# Reading a nanobody interface on a C40 peptidase

A tyrosine sits in a loop of our target, a C40 family peptidase from Flavobacterium, at a site it shares with an acidic helix and the chain's C-terminal tail. What should a nanobody offer such a surface?

Target sequence: MKKIFFIFISLLFINLLQAQNSVNNFDIADLYDGEVETLLNKSYKDSLQKAKKANKKDVFAFFKKNKKELKKIEFDNLIEDIDLFLVNNKIIDSAKSYLGTPYRYGGMSMNGIDCSALILNAFQKNNYELPRTSFAQSKLGKKIKKNKADIGDLIFFKTTRRNIVSHVGIVVENRNGSIMFIHASSSRGVTISSLDSETYFKKRFAKIKRIIG

Starting nanobody: QVQLQESGGGLVQAGGSLRLSCAASGRTFSIKATGWYRQAPGKEREFVATISRRGNTNYADSVKGRFTISRDNAKNTVYLQMNSLKPEDTAVYYCAASRLFPVYLPDFSERKIDYWGQGTQVTVSS

Backbone model:
């Protein structure tokens, strides 16, 4: 049991780190069998966030340290949360491949891209189809409170006088209530912006939506 | 990698009920959504219902209020409870599973299905 446990924990550890590096098409379920079912716990979200920031050794230490409490939580919930995290990182990495691309109204390529095309292309590369416009994208998914925003969530703005959603980005970080998002800015091209440090976006914030889950 | 086995089909009178089961085996951790499609004679296969691992459900408009999809926490089994059956519900019912998380939309594209069962016949007589 210890040898099998170390093998599975080591494989999980490698996969979590590789998913953060965006170079691997990896399905966490290919690594796990019944051993991980005993690793579930009640506080897994807090511990998983620490593991997301950790190097290879810290992720392994997280599972070893939380072994007893992980037995109290359903294995399926842990696996689904890990898989959601991996999918959201792949979508973000796909969006980040456009960093520096100039803005072009109606554009859909590295030669020029608009806000909703960036979202569409990032999701489509990962086998998720979304509507072409930010307005239509804003009607999808579950509404998320600002303080509950997480990576992969879509953030929407009203940037015109029409009082409808007209701009969109993908949340890449929520650090101590400071939300960072990737988007195609009309003035800066594809870039990462801060919701709370940029008055322009703060004043025009409309909603946050979770599309996948 | 993943095998889907349907059961519970058969012949039933209009207004009656059936419960279909879909048992999954193999590398079931990769399945993010499970659902049902059906194909009537001479028609294209159509979406019926889906359920995520966490229990989020979606239904085709034609079955809302009559059909209920559910899952067993421990058995890797998804059920379709079909009530108030009509002759137009007559079809081969296919269990379907996807490695993609469901999008919060009512439809579930057939092109995103990774695994299919063999189908089970449901016949509703008038």
């Amino acid at each position: 049991m210890k040898k099998i446990f170390f093998i599975f924990i080591s494989l999980l550890f490698i996969n979590l780190l590789q998913a953060q590096n965006s170079v691997n098409n990896f399905d966490i379920a290919d690594l796990y069998d019944g051993e991980v079912e005993t690793l579930l716990n009640k506080s897994y979200k807090d511990s998983l966030q620490k593991a997301k920031k950790a190097n290879k050794k810290d992720v392994f230490a997280f599972f070893k340290k939380n072994k007893k409490e992980l037995k109290k939580i359903e294995f399926d919930n842990l696996i689904e949360d890990i898989d959601l995290f991996l999918v959201n990182n792949k979508i973000i990495d796909s969006a980040k491949s456009y960093l520096g691309t100039p803005y072009r109204y109606g554009g859909m390529s590295m030669n020029g891209i608009d806000c909703s095309a960036l979202i569409l292309n990032a999701f489509q590369k990962n086998n998720y189809e979304l509507p072409r416009t930010s307005f239509a994208q804003s009607k999808l998914g579950k509404k998320i409170k600002k303080n509950k925003a997480d990576i992969g969530d879509l953030i929407f703005f009203k940037t015109t006088r029409r009082n409808i959603v007209s701009h969109v980005g993908i949340v890449v970080e929520n650090r101590n209530g400071s939300i960072m998002f990737i988007h195609a800015s009309s003035s800066r091209g594809v870039t990462i912006s801060s919701l709370d440090s940029e008055t322009y976006f703060k004043k025009r914030f409309a909603k946050i939506k979770r599309i996948i889950g | 990698q993943v095998q889907l086995q349907e059961s519970g089909g058969g012949l039933v009178q209009a207004g009656g009920s059936l419960r279909l089961s879909c048992a999954a085996s193999g590398r079931t951790f990769s399945i993010k959504a499970t659902g049902w499609y059906r194909q009537a004679p001479g028609k294209e296969r159509e979406f019926v219902a889906t359920i995520s691992r966490r229990g989020n459900t979606n239904y085709a408009d034609s079955v809302k209020g009559r059909f209920t999809i559910s899952r067993d926490n421990a058995k890797n089994t998804v059920y379709l409870q079909m009530n108030s059956l009509k002759p137009e519900d007559t079809a081969v019912y296919y269990c379907a599973a996807s490695r993609l998380f469901p999008v919060y939309l009512p439809d579930f594209s057939e092109r995103k299905i990774d695994y299919w069962g063999q189908g089970t016949q449901v016949t509703v007589s008038s």

Every effect on binding described here comes from a computed assessment of a modelled structure, with nothing measured by experiment. Residues are numbered sequentially along each chain, without an antibody numbering scheme. Each round mutates the parent, meaning the best nanobody so far, and is compared with it.

## Round 1

Q: What do Arg27Thr, Leu100Gln and Val103Phe do to the starting design?

A: The variant is far superior by the score and becomes the parent. In CDR3, Val103 touches only target Tyr128, whereas Phe103 also reaches Leu130, Ile211 and Ile212, plausibly filling a hydrophobic patch. Gln100 keeps leucine's contacts and adds a hydrogen bond to the backbone of target Asn127. Position 27 in CDR1 gives up only a marginal contact. The pose also shifts, and no single mutation can take the credit.

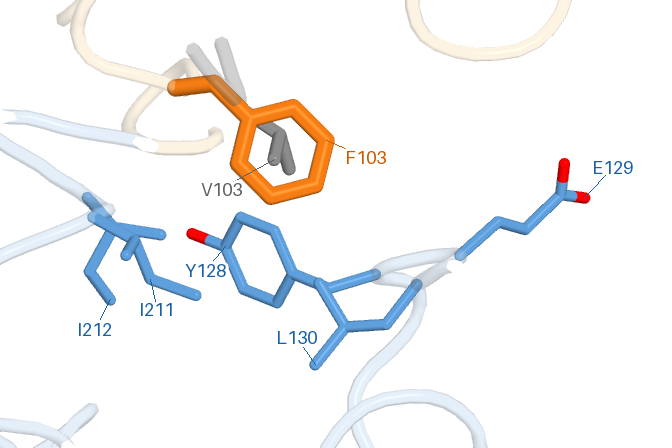
Val103Phe beside target Tyr128, Leu130, Ile211 and Ile212, with the old side chain gray, the new one orange and target residues blue. Here and below, any dashes link polar atoms that lie close in one sampled model; only those that persist from model to model count as bonds in the text.

## Round 2

Q: How does the CDR3 pair Phe103Val and Tyr104Thr fare?

A: It is computed to be unfavorable, so the parent stays. Valine retreats to target Tyr128 alone. Thr104 keeps the backbone hydrogen bond with target Ile211 and trades contact with Lys142 for packing and a hydrogen bond at Gly141. That bond apparently cannot repay the loss of two rings.

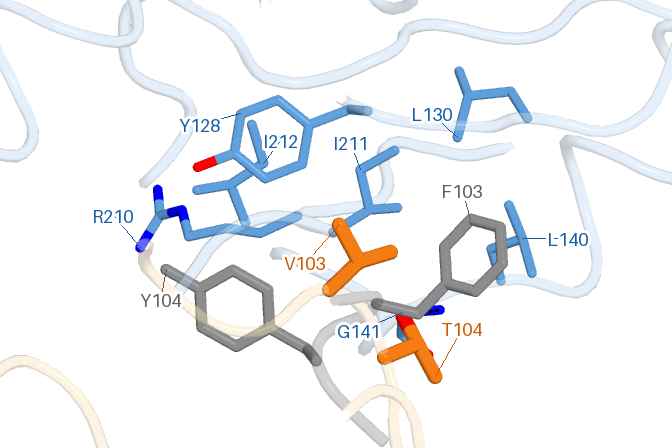
Tyr104Thr and Phe103Val with target Tyr128, Leu130, Gly141 and Ile211.

## Round 3

Q: What follows from Ser52Asn and Arg54His in CDR2, with Lys112His in CDR3?

A: The result is far inferior by the score, and no reliable pose emerges. In the parent, Arg54 forms salt bridges with target Glu80 and Asp81, while the other two residues only graze the target. A shorter, mostly neutral histidine would probably lose those bridges.

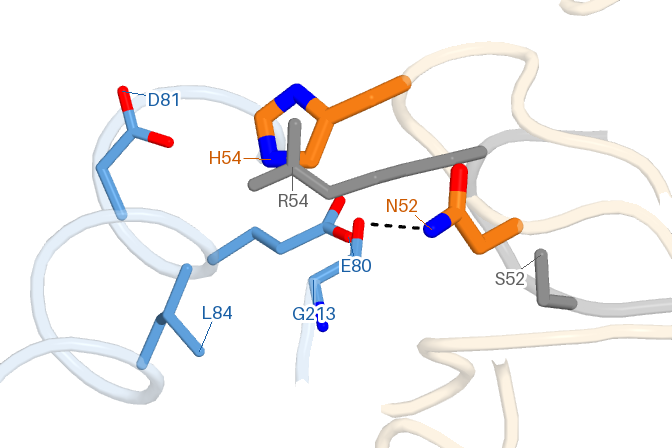
Arg54His and Ser52Asn near target Glu80, Asp81 and Gly213.

## Round 4

Q: Suppose we combine Arg53Thr in CDR2 with Phe101Arg in CDR3?

A: This is computed to be strongly unfavorable. Thr53 replaces a salt bridge to target Glu80 with a hydrogen bond, and binder Arg54 loses its bridge to the same residue. Arg101 pairs with target Glu80 and Asp83 but gives up Val87. Moving a positive charge into this partly hydrophobic spot seems a poor exchange.

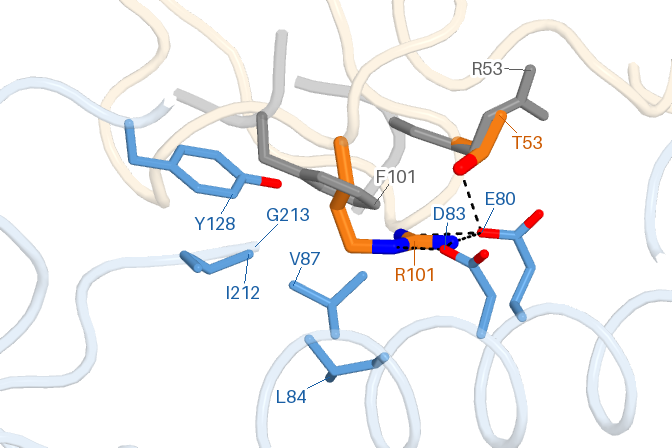
Phe101Arg and Arg53Thr with target Glu80, Asp83, Leu84 and Val87.

## Round 5

Q: Where do Arg53Tyr and Tyr104Thr leave the design?

A: Far inferior by the score, with a pose too uncertain to read. Tyrosine cannot reproduce Arg53's salt bridge to target Glu80, and threonine has less reach toward target Lys142. Either loss could contribute.

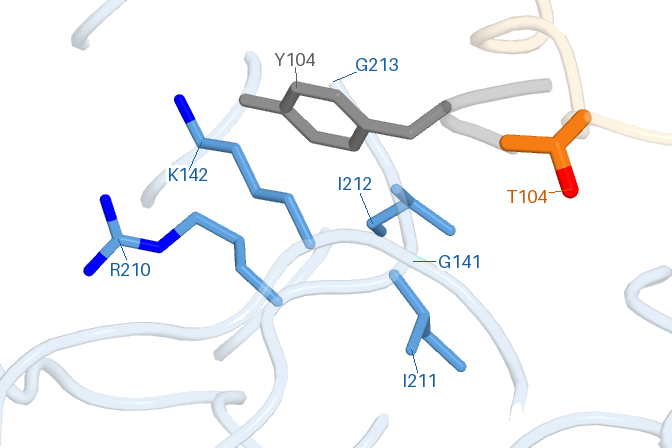
Tyr104Thr, laid onto the parent's pose, near target Gly141, Lys142 and Ile211.

## Round 6

Q: What if Tyr104Thr comes with Arg111Lys, also in CDR3?

A: The pair is computed to be highly unfavorable. Thr104 again bonds to the backbone of target Gly141 and leaves Lys142. Arg111's salt bridge with target Glu129 disappears, and lysine finds no lasting partner. Keeping the charge does not keep the contact, perhaps because arginine's longer, forked side chain is needed.

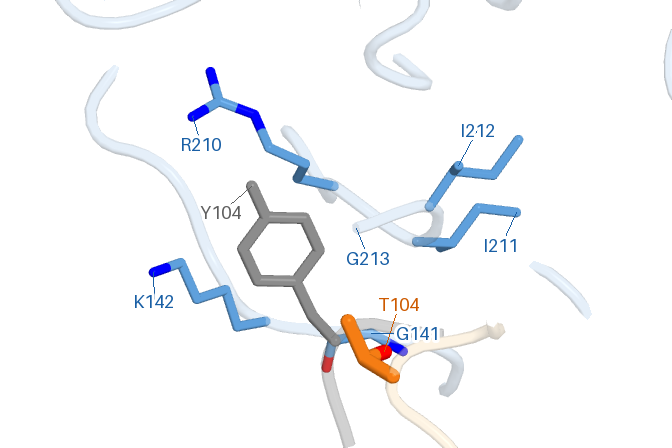
Tyr104Thr beside target Gly141, Lys142 and Ile211.

## Round 7

Q: How do Phe101Tyr and Leu105Pro compare with the parent?

A: They are superior by the score, and both carry forward. Tyr101 keeps the ring's contacts along the target helix and adds a hydrogen bond to Asp83, though it leaves Gly213 and binder Lys32 stops packing against Asp83. Neither leucine nor proline at 105 holds a steady contact here. Proline may stiffen CDR3, but the two effects cannot be separated.

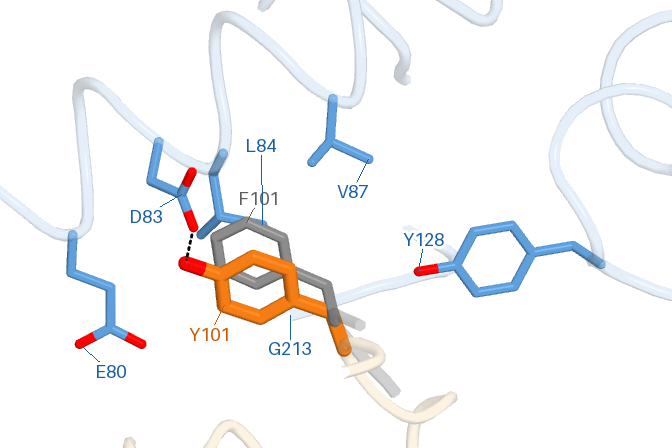
Phe101Tyr against target Glu80, Asp83, Leu84 and Val87.

## Round 8

Q: What is the effect of Tyr101His with Tyr104Asp?

A: The computed effect is strongly unfavorable. His101 still bonds to target Asp83 but loses Val87 and the backbone hydrogen bond to Tyr128. In this parent, Tyr104 lies across target Gly141, Lys142 and the tail from Arg210 to Gly213. Aspartate keeps only Gly141 and the backbone bond with Ile211, so lost packing is a likely cause.

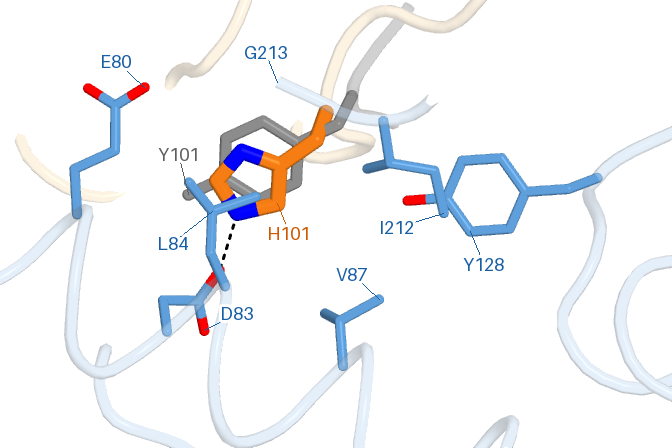
Tyr101His among target Asp83, Leu84, Val87 and Tyr128.

## Round 9

Q: And Tyr101His together with Pro102Leu?

A: This variant is far inferior by the score and cannot be placed with confidence. The parent's Pro102 makes a backbone hydrogen bond with target Gly213. Leucine may loosen that stretch of CDR3 just as histidine shrinks the neighboring ring.

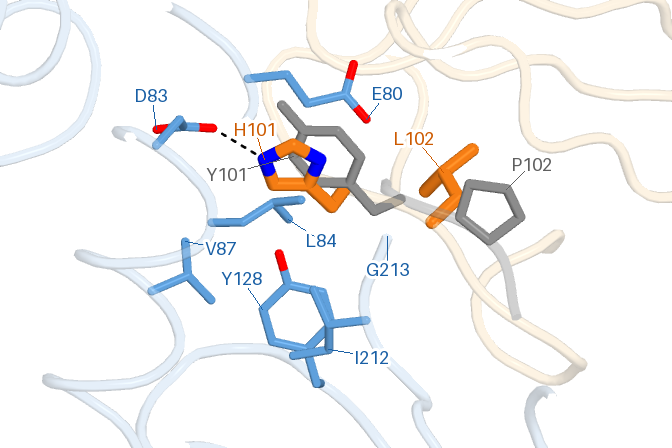
Tyr101His and Pro102Leu near target Asp83, Leu84 and Gly213.

## Round 10

Q: What happens with Phe29Met in CDR1 and Tyr101Phe?

A: The combination is computed to be favorable and becomes the parent. Met29 keeps target Ile79 and exchanges target Ala29 and Glu80 for Asp76. Phe101 gives up the hydrogen bond to target Asp83 but regains Gly213, and binder Lys32 again rests against Asp83. Flexible methionine may fit the helix better, and the hydroxyl at 101 appears dispensable.

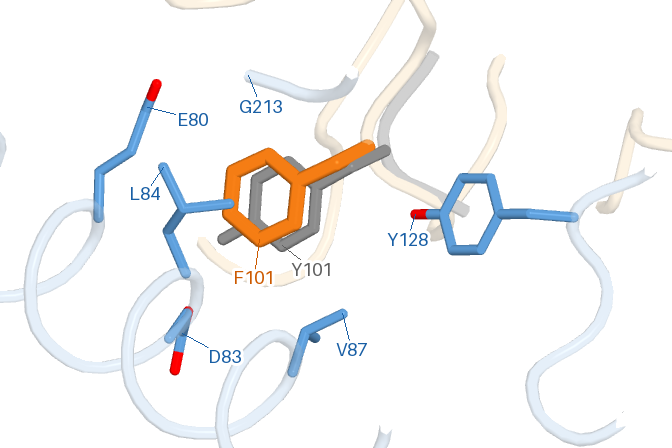
Tyr101Phe with target Asp83, Leu84, Val87 and Gly213.

## Round 11

Q: How does the design respond to Arg53Lys, Phe101Asn and Pro102Arg?

A: It becomes far inferior by the score, with no dependable pose. Lysine might still pair with target Glu80, but asparagine is a small, polar substitute for a ring lying on target Leu84 and Val87. Arginine at 102 also removes proline's restraint on the loop.

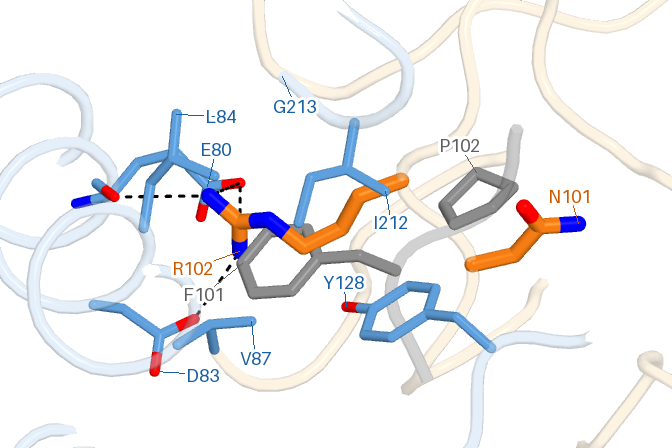
Pro102Arg and Phe101Asn near target Leu84, Val87 and Gly213.

## Round 12

Q: What comes of pairing Phe101Tyr with Phe103Val?

A: The pairing is computed to be very unfavorable. Tyr101 recovers its bond to target Asp83 but loses Val87 and Gly213, while Val103 loses target Leu130 and Ile212. Since Tyr101 is tolerated in round 7 and Val103 features in round 2's decline, suspicion falls mainly on valine.

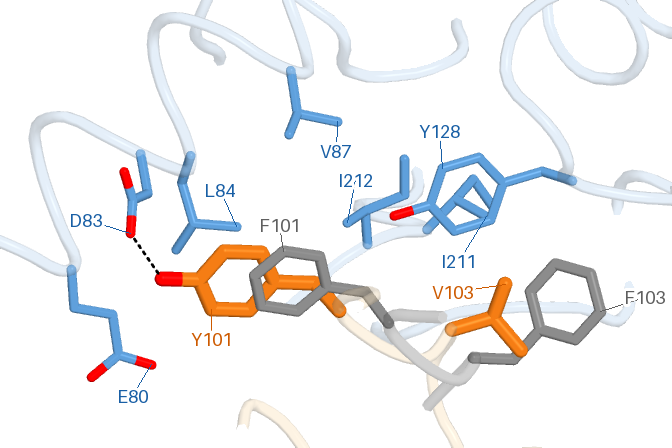
Phe101Tyr and Phe103Val with target Asp83, Val87, Tyr128 and Ile212.

## Round 13

Q: What about two asparagines, Arg54Asn and Lys112Asn?

A: The variant is inferior by the score. Asn54 merely brushes the target, where arginine bridges to Glu80 and Asp81. Lys112 has little contact to lose, so the missing salt bridges are the likelier explanation.

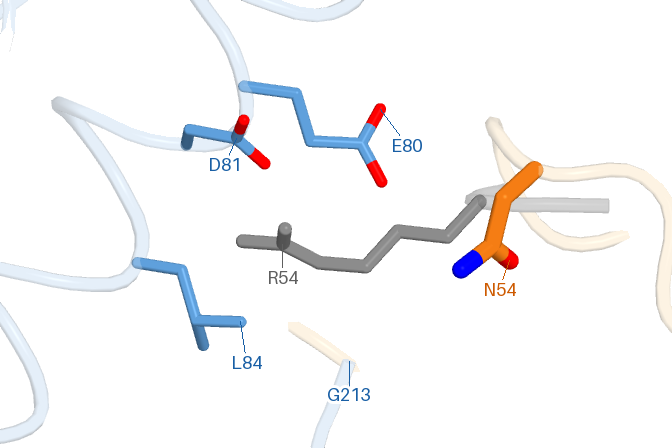
Arg54Asn beside target Glu80, Asp81 and Gly213.

## Round 14

Q: How do Ser52Val and Tyr104Glu turn out?

A: They are computed to be strongly unfavorable. Position 52 loses only a faint touch on target Gly213. Glu104 makes backbone hydrogen bonds with target Gly141 and Ile211, yet sheds tyrosine's packing against Lys142 and the tail. The broad ring seems worth more than an extra bond, even with basic residues nearby to welcome an acid.

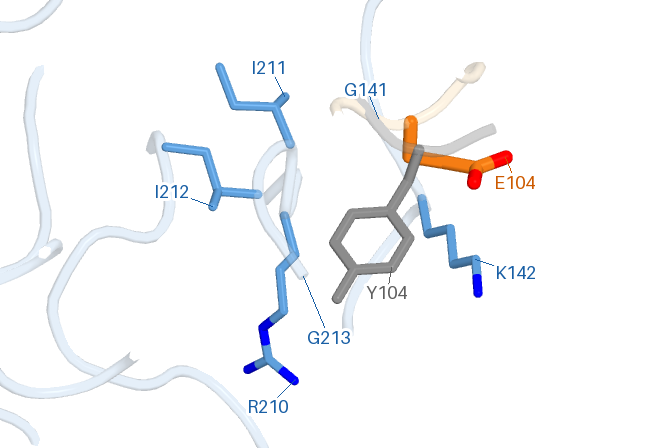
Tyr104Glu with target Gly141, Lys142, Arg210 and Ile211.

## Round 15

Q: Suppose Pro102Ile accompanies Tyr104Thr?

A: The design is far inferior by the score, and its placement is uncertain. Both parent residues make backbone hydrogen bonds with the target's tail, at Gly213 and Ile211. Replacing the proline and the aromatic ring together may unsettle that pairing.

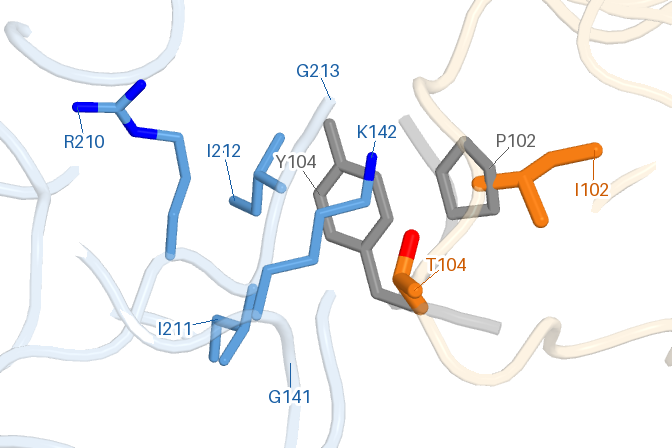
Tyr104Thr and Pro102Ile near target Lys142, Ile211 and Gly213.

## Round 16

Q: What do two methionines, Phe101Met and Pro102Met, bring?

A: A change computed to be highly unfavorable. Met101 retains target Asp83 and Leu84 but loses Glu80, Val87 and Gly213. Met102 keeps the backbone bond, yet binder Tyr104 loses packing against target Arg210, Ile211 and Ile212. Hydrophobicity alone apparently cannot replace the shapes of phenylalanine and proline.

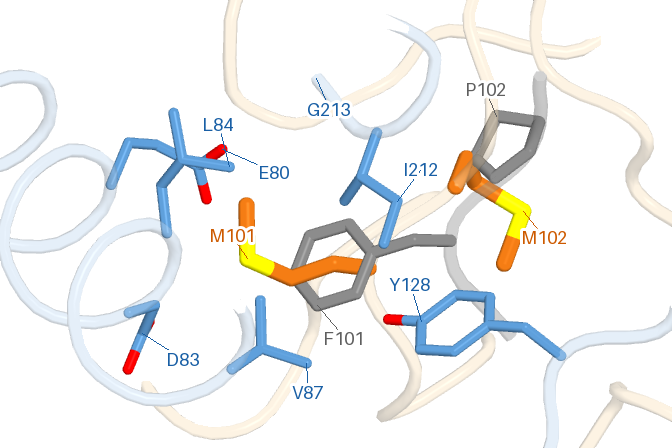
Phe101Met and Pro102Met among target Asp83, Leu84, Val87 and Gly213.

## Round 17

Q: Where do Met29Tyr, Lys32Asp and Gln100Val lead?

A: To a variant far inferior by the score, without a trustworthy pose. The parent's Lys32, in CDR1, forms a salt bridge with target Asp83, which aspartate would probably repel. Valine cannot make glutamine's hydrogen bond to target Asn127, and tyrosine may crowd target Ile79.

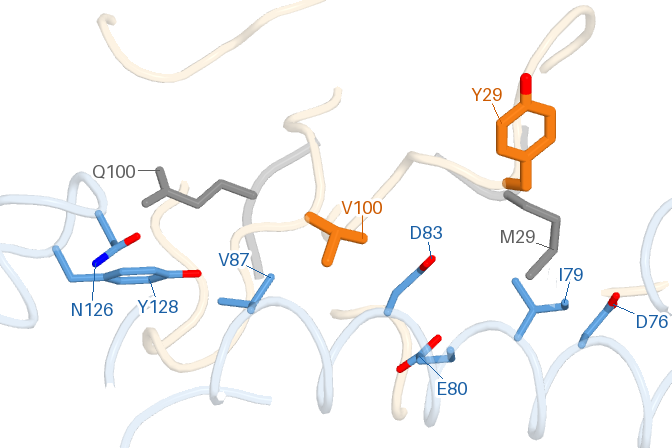
Met29Tyr and Gln100Val, laid onto the parent's pose, near target Asp76, Ile79 and Tyr128.

## Round 18

Q: How does the trio Gln100Ser, Phe103Trp and Arg111Lys fare?

A: It is computed to be strongly unfavorable. Trp103 keeps all of phenylalanine's partners and adds target Glu129. However, Ser100 loses the bond to target Asn127, Lys111 loses the bridge to Glu129, and binder Tyr104 stops packing against Ile211. Those losses leave tryptophan's own merit unresolved.

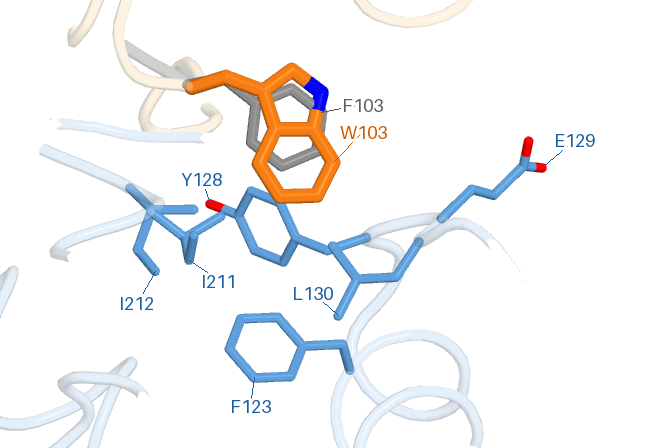
Phe103Trp beside target Tyr128, Glu129, Leu130 and Ile211.

## What the predictions favor

The best design is the parent from round 10, far superior to the start by the score. It carries Arg27Thr, Phe29Met, Leu100Gln, Val103Phe and Leu105Pro, and its interface is predicted with confidence.

Final nanobody: QVQLQESGGGLVQAGGSLRLSCAASGTTMSIKATGWYRQAPGKEREFVATISRRGNTNYADSVKGRFTISRDNAKNTVYLQMNSLKPEDTAVYYCAASRQFPFYPPDFSERKIDYWGQGTQVTVSS

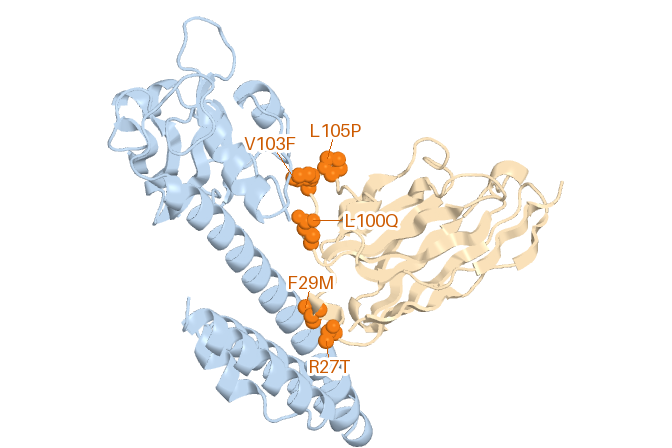
The final complex, with the target pale blue, the binder pale orange and side chains that differ from the start as orange spheres.

Because every round combines mutations, the preference at each position is an inference. The predictions favor an aromatic core in CDR3: phenylalanine or tyrosine at 101 against target Leu84 and Val87, phenylalanine at 103 on the patch around target Tyr128, and tyrosine at 104 along the target's tail. They also favor proline at 102, where the backbone pairs with target Gly213, and glutamine at 100 to reach the backbone of target Asn127.

Around that core, they favor positive charges facing the target's acids: Lys32 for Asp83, Arg53 and Arg54 for the Glu80 and Asp81 patch, and Arg111 for Glu129. Methionine at 29 suits the target helix near Ile79.

They disfavor shrinking or charging the core rings, replacing Pro102, removing or reversing the charges in those salt bridges, and assuming that lysine can stand in for arginine.